Nanobody variants against a thioredoxin

The target is thioredoxin from Leptolyngbyaceae: MQSAIDHKDFQQEVLQSAIPVVVHFWAPWCGLCRMIEPHLNSLAHEFGTGLKLVGINADDNLHLASNYQIRDLPTVLIFEQGKLLRRIDQLHRKEELPRLLKDALQPLAVES

The starting nanobody, numbered sequentially along its chain: EVQLVESGGGLVQAGGSLRLSCVASGITLKGHSTAWYRQPPGNERDWVATIRNSATAYADSVKGRFTVSRDNAKNTLYLQMNSLEPEDTATYYCWDMRNRIWGQGTLVTVSS

Structure prediction before any mutation:
Amino acid sequence: MQSAIDHKDFQQEVLQSAIPVVVHFWAPWCGLCRMIEPHLNSLAHEFGTGLKLVGINADDNLHLASNYQIRDLPTVLIFEQGKLLRRIDQLHRKEELPRLLKDALQPLAVES
Amino acid sequence: EVQLVESGGGLVQAGGSLRLSCVASGITLKGHSTAWYRQPPGNERDWVATIRNSATAYADSVKGRFTVSRDNAKNTLYLQMNSLEPEDTATYYCWDMRNRIWGQGTLVTVSS
């Protein structure tokens, strides 16, 4: 999940995706990033083929991270049809993430 | 105490140059992604430039005119601003992502 991608990969994997994409910005020094990874993986598993999860190492992708104004880690961006739908940042505890993800993904579920 | 302190701002004529400094205390900047942001009057804080080790990235609006650098021995981040334009008028902030800390800001005013 957490791999560095460049601008060309971001275009193809995120902006041109036919399904919603959850983008996780992380860095090796970010303990909270590691702690939220199980929640993100569980979310991806629950959606099956209806959701893509992409990891981006912010330390290795300065321009991309800076263009999306990634100011703290972890930051989770949710894209749908090439557009930024939601930003989740300023997390201080892993326990904050499940509710924030549920709230952010509710519109994508359309069905509920 | 962890602090970032900017200096070097002031009033300058269009076409002029300024060099901003950001001195860190209580933390070591080496190896960190550190950045300059700016906040024009009445606007949101916008990314300007980022440096990590030898890698740099710039916003399109400043590329070719601004240069970010860091002196690890002095624990200081710099922004060299050349060919200044009135649109560069803003309060400039330094930012360290790892510690989630902003400096207090230094005002740059570019007169036409």

All structures and outcomes here are computed predictions, and none has been checked by experiment.

Arg98Leu, in the binder's CDR3, gave a large predicted loss. The arginine had rested against target Trp29, and with leucine no reliable complex could be modelled. A long, positively charged side chain can lie favorably along an aromatic ring, which may be what leucine failed to reproduce.

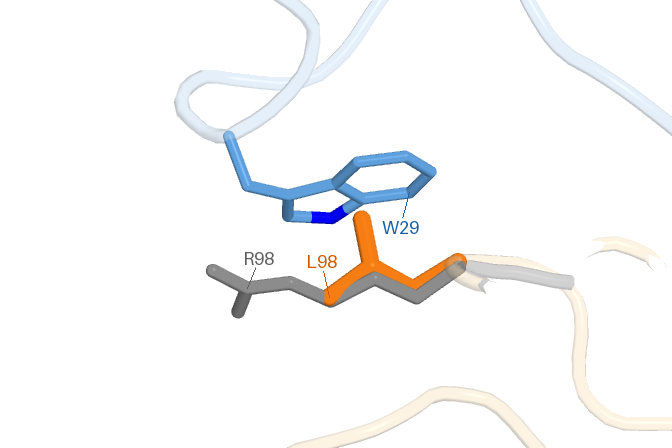
Arg98Leu near target Trp29, overlaid on the earlier pose, with the old side chain gray, the new one orange and target residues blue. In every panel, a dashed line is a polar contact in that particular model; the text counts only contacts that most of the models share.

Arg98Ile was computed to be strongly unfavorable too, leaving the binding mode uncertain. Isoleucine, like leucine, is shorter than arginine and uncharged, so hydrophobicity alone seemed insufficient beside target Trp29.

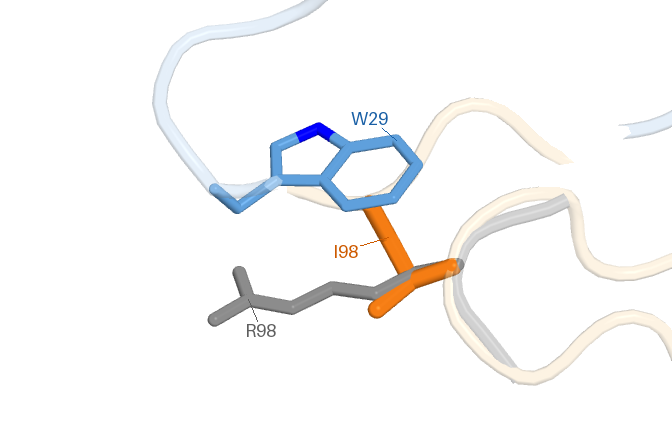
Arg98Ile near target Trp29, overlaid on the earlier pose.

Ser33Met + Ala57Gly, in CDR1 and CDR2, was predicted to be highly deleterious. Binder Ser33 had hydrogen-bonded to target Asp59, while Ala57 touched target Leu62 and His63. Methionine lacks the hydroxyl and glycine the methyl group, so either could explain why no dependable pose emerged.

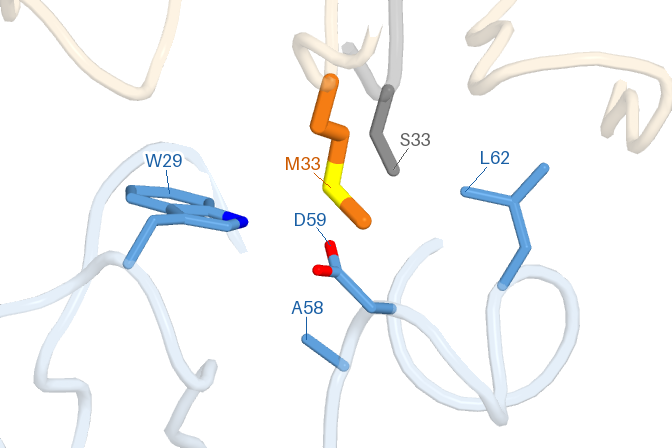
Ser33Met with target Trp29, Ala58, Asp59 and Leu62.

Arg52Ser + Arg98Lys, in CDR2 and CDR3, brought a predicted gain. Ser52 gave up the arginine's salt bridges to target Asp59 and Asp60, but kept the hydrogen bond to the Asp59 backbone and contact with Asp59 and Leu62. Lys98 still lay against target Trp29. Elsewhere, binder Ser54 gained hydrogen bonds to the target's Asp59 backbone and Asp60, and binder Arg100 reached target Gln90, while binder Thr50 lost its hydrogen bond to target Ser66. A smaller residue at 52 may have let CDR2 settle closer, although neither replacement could be credited alone. This variant became the running best.

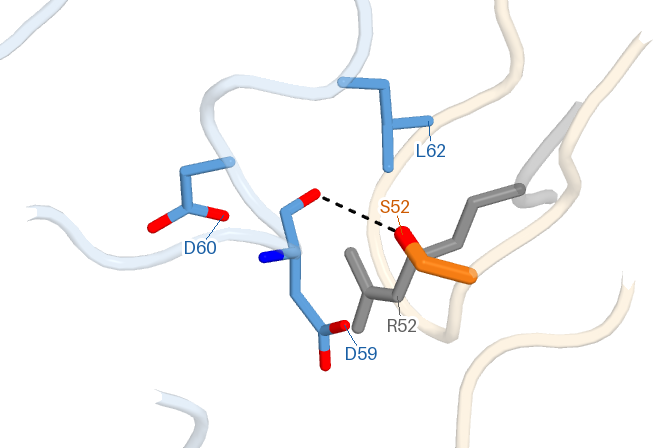
Arg52Ser with target Asp59, Asp60 and Leu62.

Lys30Ser, in CDR1, was predicted to be neutral. Neither side chain made a lasting contact with the target, which probably explains the indifference. The running best kept its lysine.

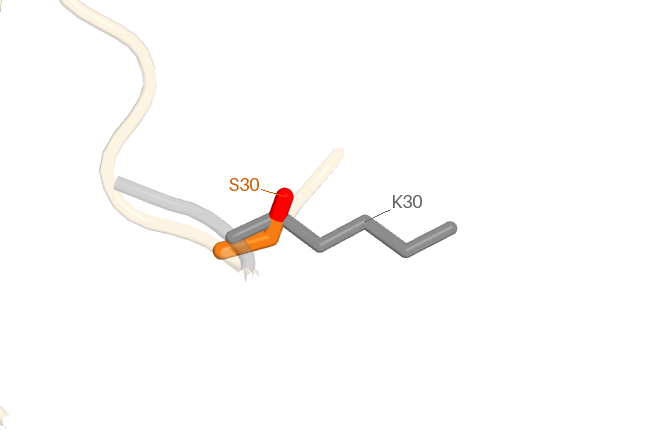
Lys30Ser, with no target residue near enough to draw.

For Ser52Gln + Tyr58Phe, both in CDR2, the prediction was a large loss. Binder Ser52 had fitted against target Asp59 and Leu62, and the backbone of binder Tyr58 had hydrogen-bonded to target His63. The variant could not be placed reliably. Phenylalanine leaves the backbone chemistry intact, making the bulkier glutamine a plausible cause, but the starting design had accommodated arginine at 52, so size could not be the whole explanation.

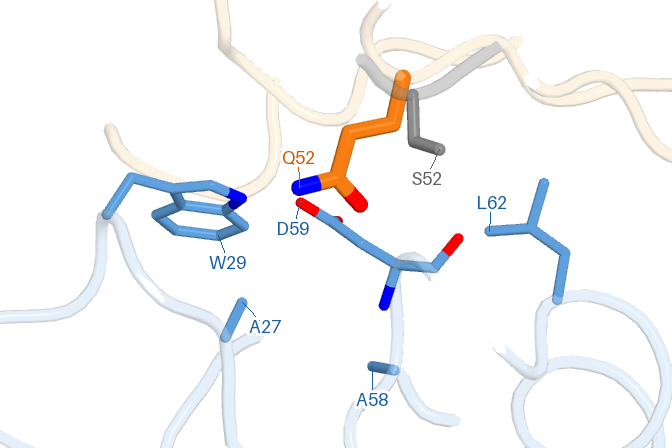
Ser52Gln near target Ala27, Trp29, Ala58, Asp59 and Leu62, overlaid on the earlier pose.

Gly31Asp + Arg100Leu, in CDR1 and CDR3, was computed to be very unfavorable, with no trustworthy pose. Binder Gly31 had only grazed target Trp29. Arg100, by contrast, had formed a salt bridge with target Asp72, touched Gln90, and hydrogen-bonded to His92 and the backbones of Leu73 and Leu91. Leucine's side chain can supply none of those polar bonds, though the new aspartate may also have contributed.

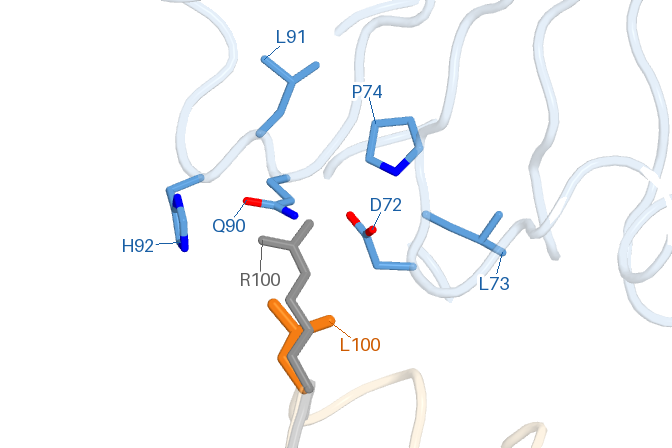
Arg100Leu near target Asp72, Leu73, Pro74, Gln90, Leu91 and His92, overlaid on the earlier pose.

Lys98Phe, in CDR3, produced a predicted loss. Phenylalanine still met target Trp29, so the contacts did not explain the decline. Together with the leucine and isoleucine variants, it suggested that this position prefers a flexible, positive side chain to a hydrophobic one.

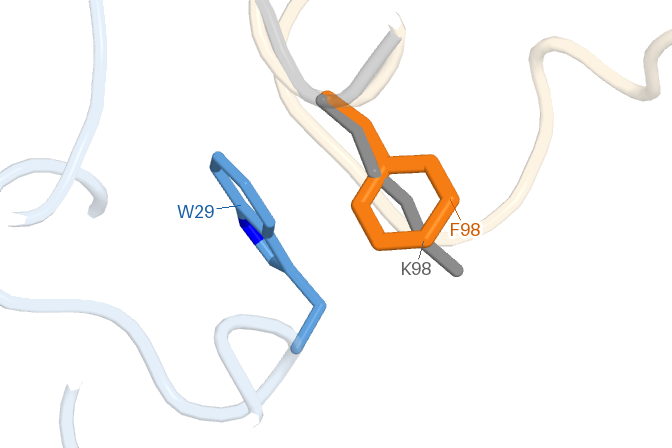
Lys98Phe with target Trp29.

Ala57Met, in CDR2, was predicted to be deleterious. Methionine touched target Leu62 and His63 just as alanine had, but the binder's framework Trp47 lost contact with His63. The longer side chain may have crowded its neighbor away from this helical stretch of the target.

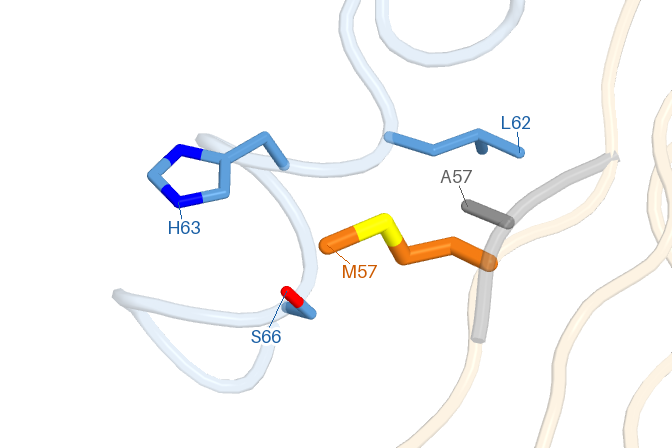
Ala57Met with target Leu62, His63 and Ser66.

A large predicted loss followed from Ser54Asp, also in CDR2. Serine had hydrogen-bonded to the target's Asp59 backbone and Asp60, whereas aspartate held no stable contact. Binder Ala55 also came away from target Leu62, and binder Arg100 from target Gln90. Replacing a hydrogen-bond donor with a negative charge beside these acidic residues probably pushed the loop away.

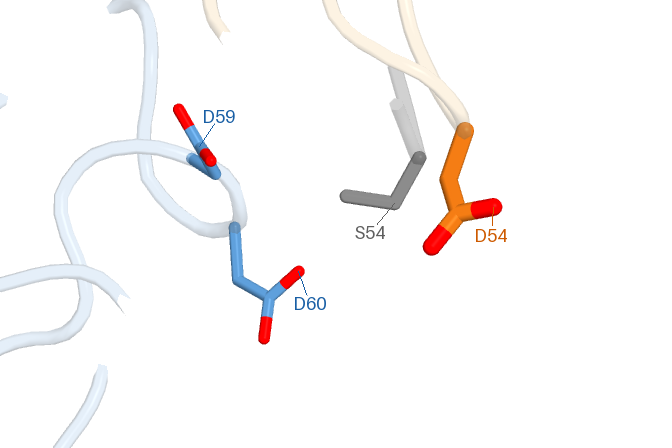
Ser54Asp with target Asp59 and Asp60.

Ala55Val + Lys98Arg, in CDR2 and CDR3, was computed to be strongly unfavorable. Binder Ala55 had sat against target Leu62 and binder Lys98 against target Trp29, but the new complex was too uncertain to interpret. Because arginine had occupied position 98 in the starting design, crowding by the branched valine was the more tempting explanation, though it was not tested alone.

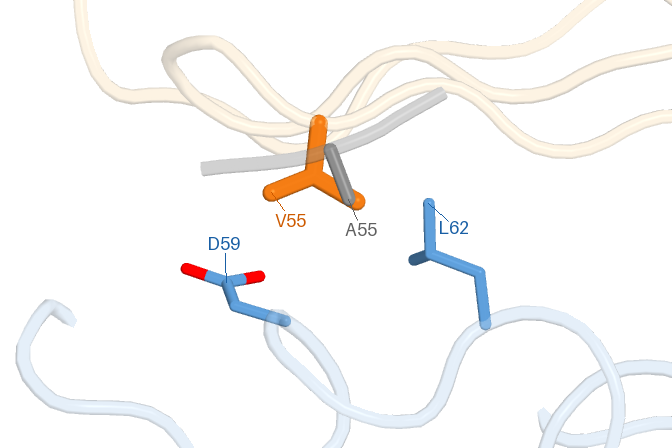
Ala55Val near target Asp59 and Leu62, overlaid on the earlier pose.

Arg100Lys, in CDR3, led to a predicted loss. Lysine preserved the salt bridge with target Asp72 but lost the contact with Gln90 and the hydrogen bonds to Leu73, Leu91 and His92. Charge was apparently only part of the requirement, since arginine's broad guanidinium group can donate hydrogen bonds across a span that lysine's amino group cannot cover.

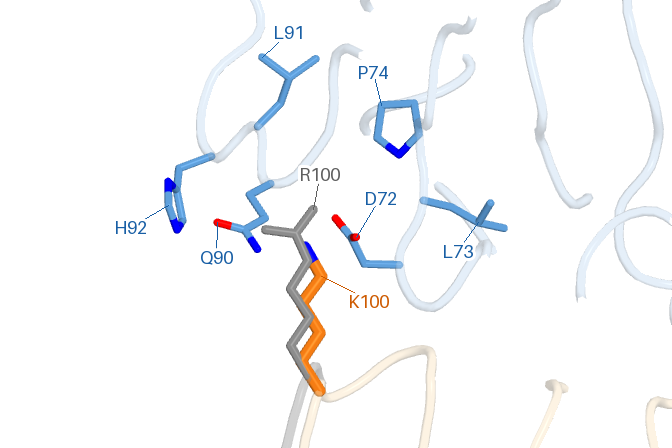
Arg100Lys with target Asp72, Leu73, Pro74, Gln90, Leu91 and His92.

Tyr58Val, in CDR2, was predicted to be beneficial. The backbone hydrogen bond to target His63 disappeared and valine merely brushed that residue, while binder Met97, over in CDR3, gained contact with target Ile70. Removing the large ring may have let the nanobody sit slightly differently, but the local contacts offered no clear reason. Val58 joined Ser52 and Lys98 in the running best.

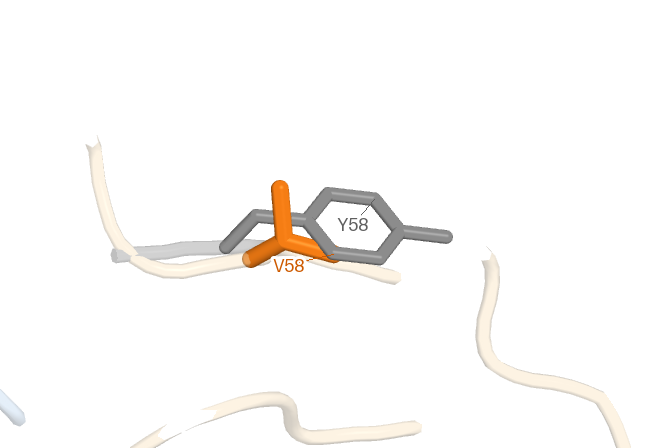
Tyr58Val, with no target residue near enough to draw.

With Arg100Phe, in CDR3, came a large predicted loss, and no convincing pose was found. An aromatic ring can replace neither the salt bridge to target Asp72 nor the hydrogen bonds to the backbones of target Leu73 and Leu91. Made alone, this replacement supported the inference that the site needs a charged hydrogen-bond donor.

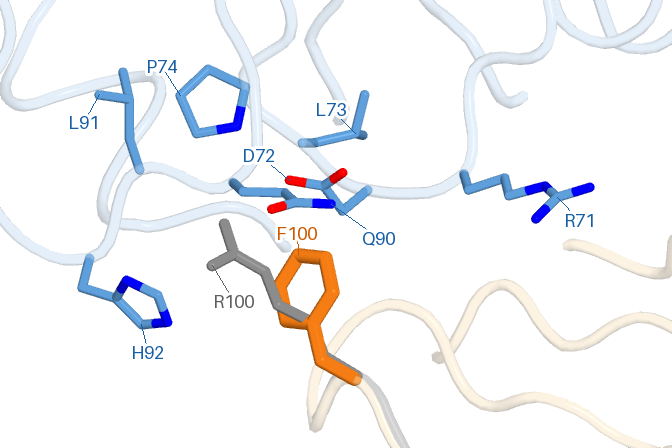
Arg100Phe near target Arg71, Asp72, Leu73, Pro74, Gln90, Leu91 and His92, overlaid on the earlier pose.

Met97Leu, in CDR3, was computed to be unfavorable. Methionine had reached target Trp29 and the loop from Ile70 to Leu73, while leucine retained only Trp29 and Arg71. Binder Val58 recovered the backbone hydrogen bond to target His63, without offsetting the loss. The shorter, branched side chain probably filled the space less completely.

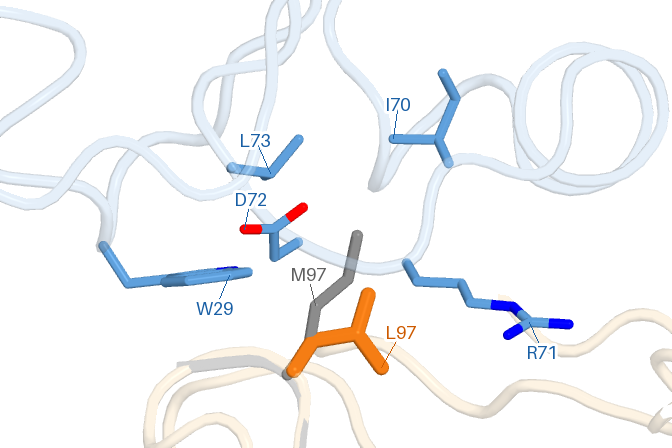
Met97Leu with target Trp29, Ile70, Arg71, Asp72 and Leu73.

Met97Arg also gave a predicted loss. Arginine touched target Trp29, Arg71, Asp72 and Leu73 and hydrogen-bonded to the backbones of Ile70 and Arg71, while binder Trp102 gained contact with target Arg71. The cost of burying a charge in a partly hydrophobic site may have outweighed these additions. Methionine, both long and nonpolar, stayed in the running best.

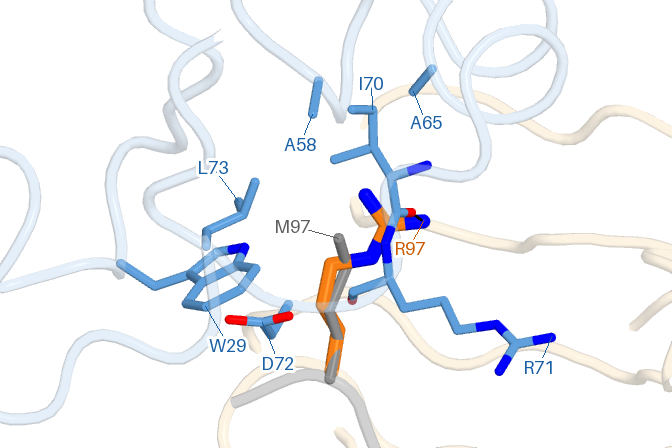
Met97Arg with target Trp29, Ala58, Ala65, Ile70, Arg71, Asp72 and Leu73.

Ser33Asn, in CDR1, made essentially no predicted difference. Asparagine kept the hydrogen bond to target Asp59 and added contact with Trp29, but binder His32 lost its own contact with that tryptophan and binder Met97 lost target Ile70. These changes seemed to cancel, and serine was retained.

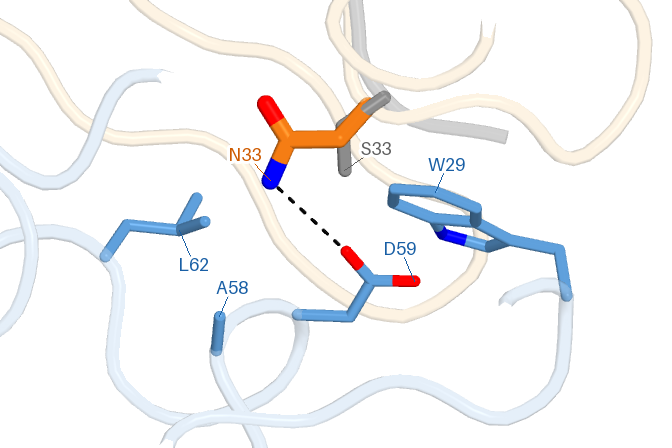
Ser33Asn with target Trp29, Ala58, Asp59 and Leu62.

Asn53Tyr + Arg100Asn, in CDR2 and CDR3, was predicted to be highly deleterious, leaving the pose unresolved. Binder Asn53 had made only glancing contact with target Trp29 and Asp59. At 100, asparagine is uncharged and probably too short to link target Asp72 with the backbones of Leu73 and Leu91. That fitted the other replacements there, although the bulky tyrosine could have shared responsibility.

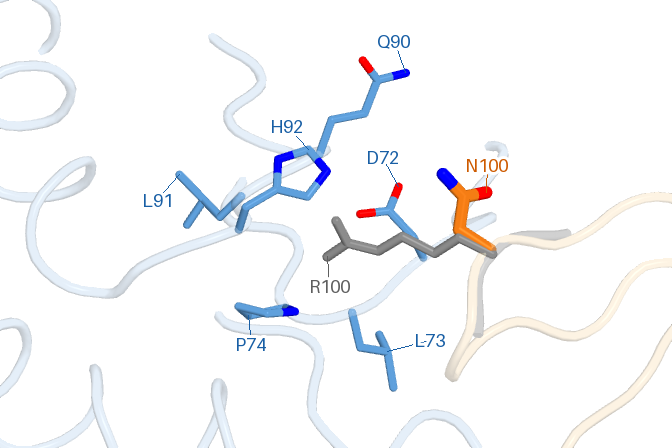
Arg100Asn near target Asp72, Leu73, Pro74, Gln90, Leu91 and His92, overlaid on the earlier pose.

The best design overall carried Arg52Ser + Tyr58Val + Arg98Lys, a large predicted gain over the start, with a confidently modelled interface.

Its sequence: EVQLVESGGGLVQAGGSLRLSCVASGITLKGHSTAWYRQPPGNERDWVATISNSATAVADSVKGRFTVSRDNAKNTLYLQMNSLEPEDTATYYCWDMKNRIWGQGTLVTVSS

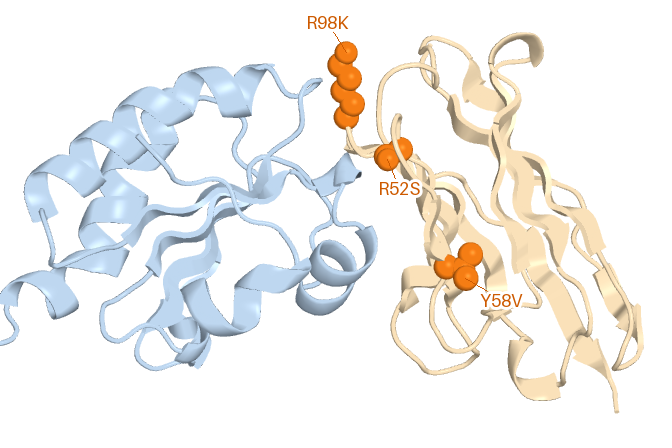
The final complex, with the target pale blue, the binder pale orange and side chains that differ from the start as orange spheres.

Along the target's loops, the predictions favored arginine at binder position 100, pairing with target Asp72 and bonding to the Leu73 and Leu91 backbones. They favored flexible, nonpolar methionine at 97, spanning target Trp29 and Ile70 to Leu73, and a long, positive side chain at 98, lysine in the best design, against Trp29. Binder Tyr37, Arg45 and Trp95 held target Arg71, and binder Trp47 and Thr50 met the helical region, but these positions were never varied.

Around target Asp59 and Asp60, the predictions favored small, neutral hydrogen-bond donors: serine at binder positions 52 and 54, and serine or asparagine at 33. Alanines at 55 and 57 suited the surface around target Leu62, although the evidence at 52 and 55 came only from paired replacements. Valine was preferred to tyrosine at 58. The changes to avoid, on these predictions, were a negative charge at 54, extra bulk at 57, branching or charge at 97, hydrophobic residues at 98, and giving up the arginine at 100.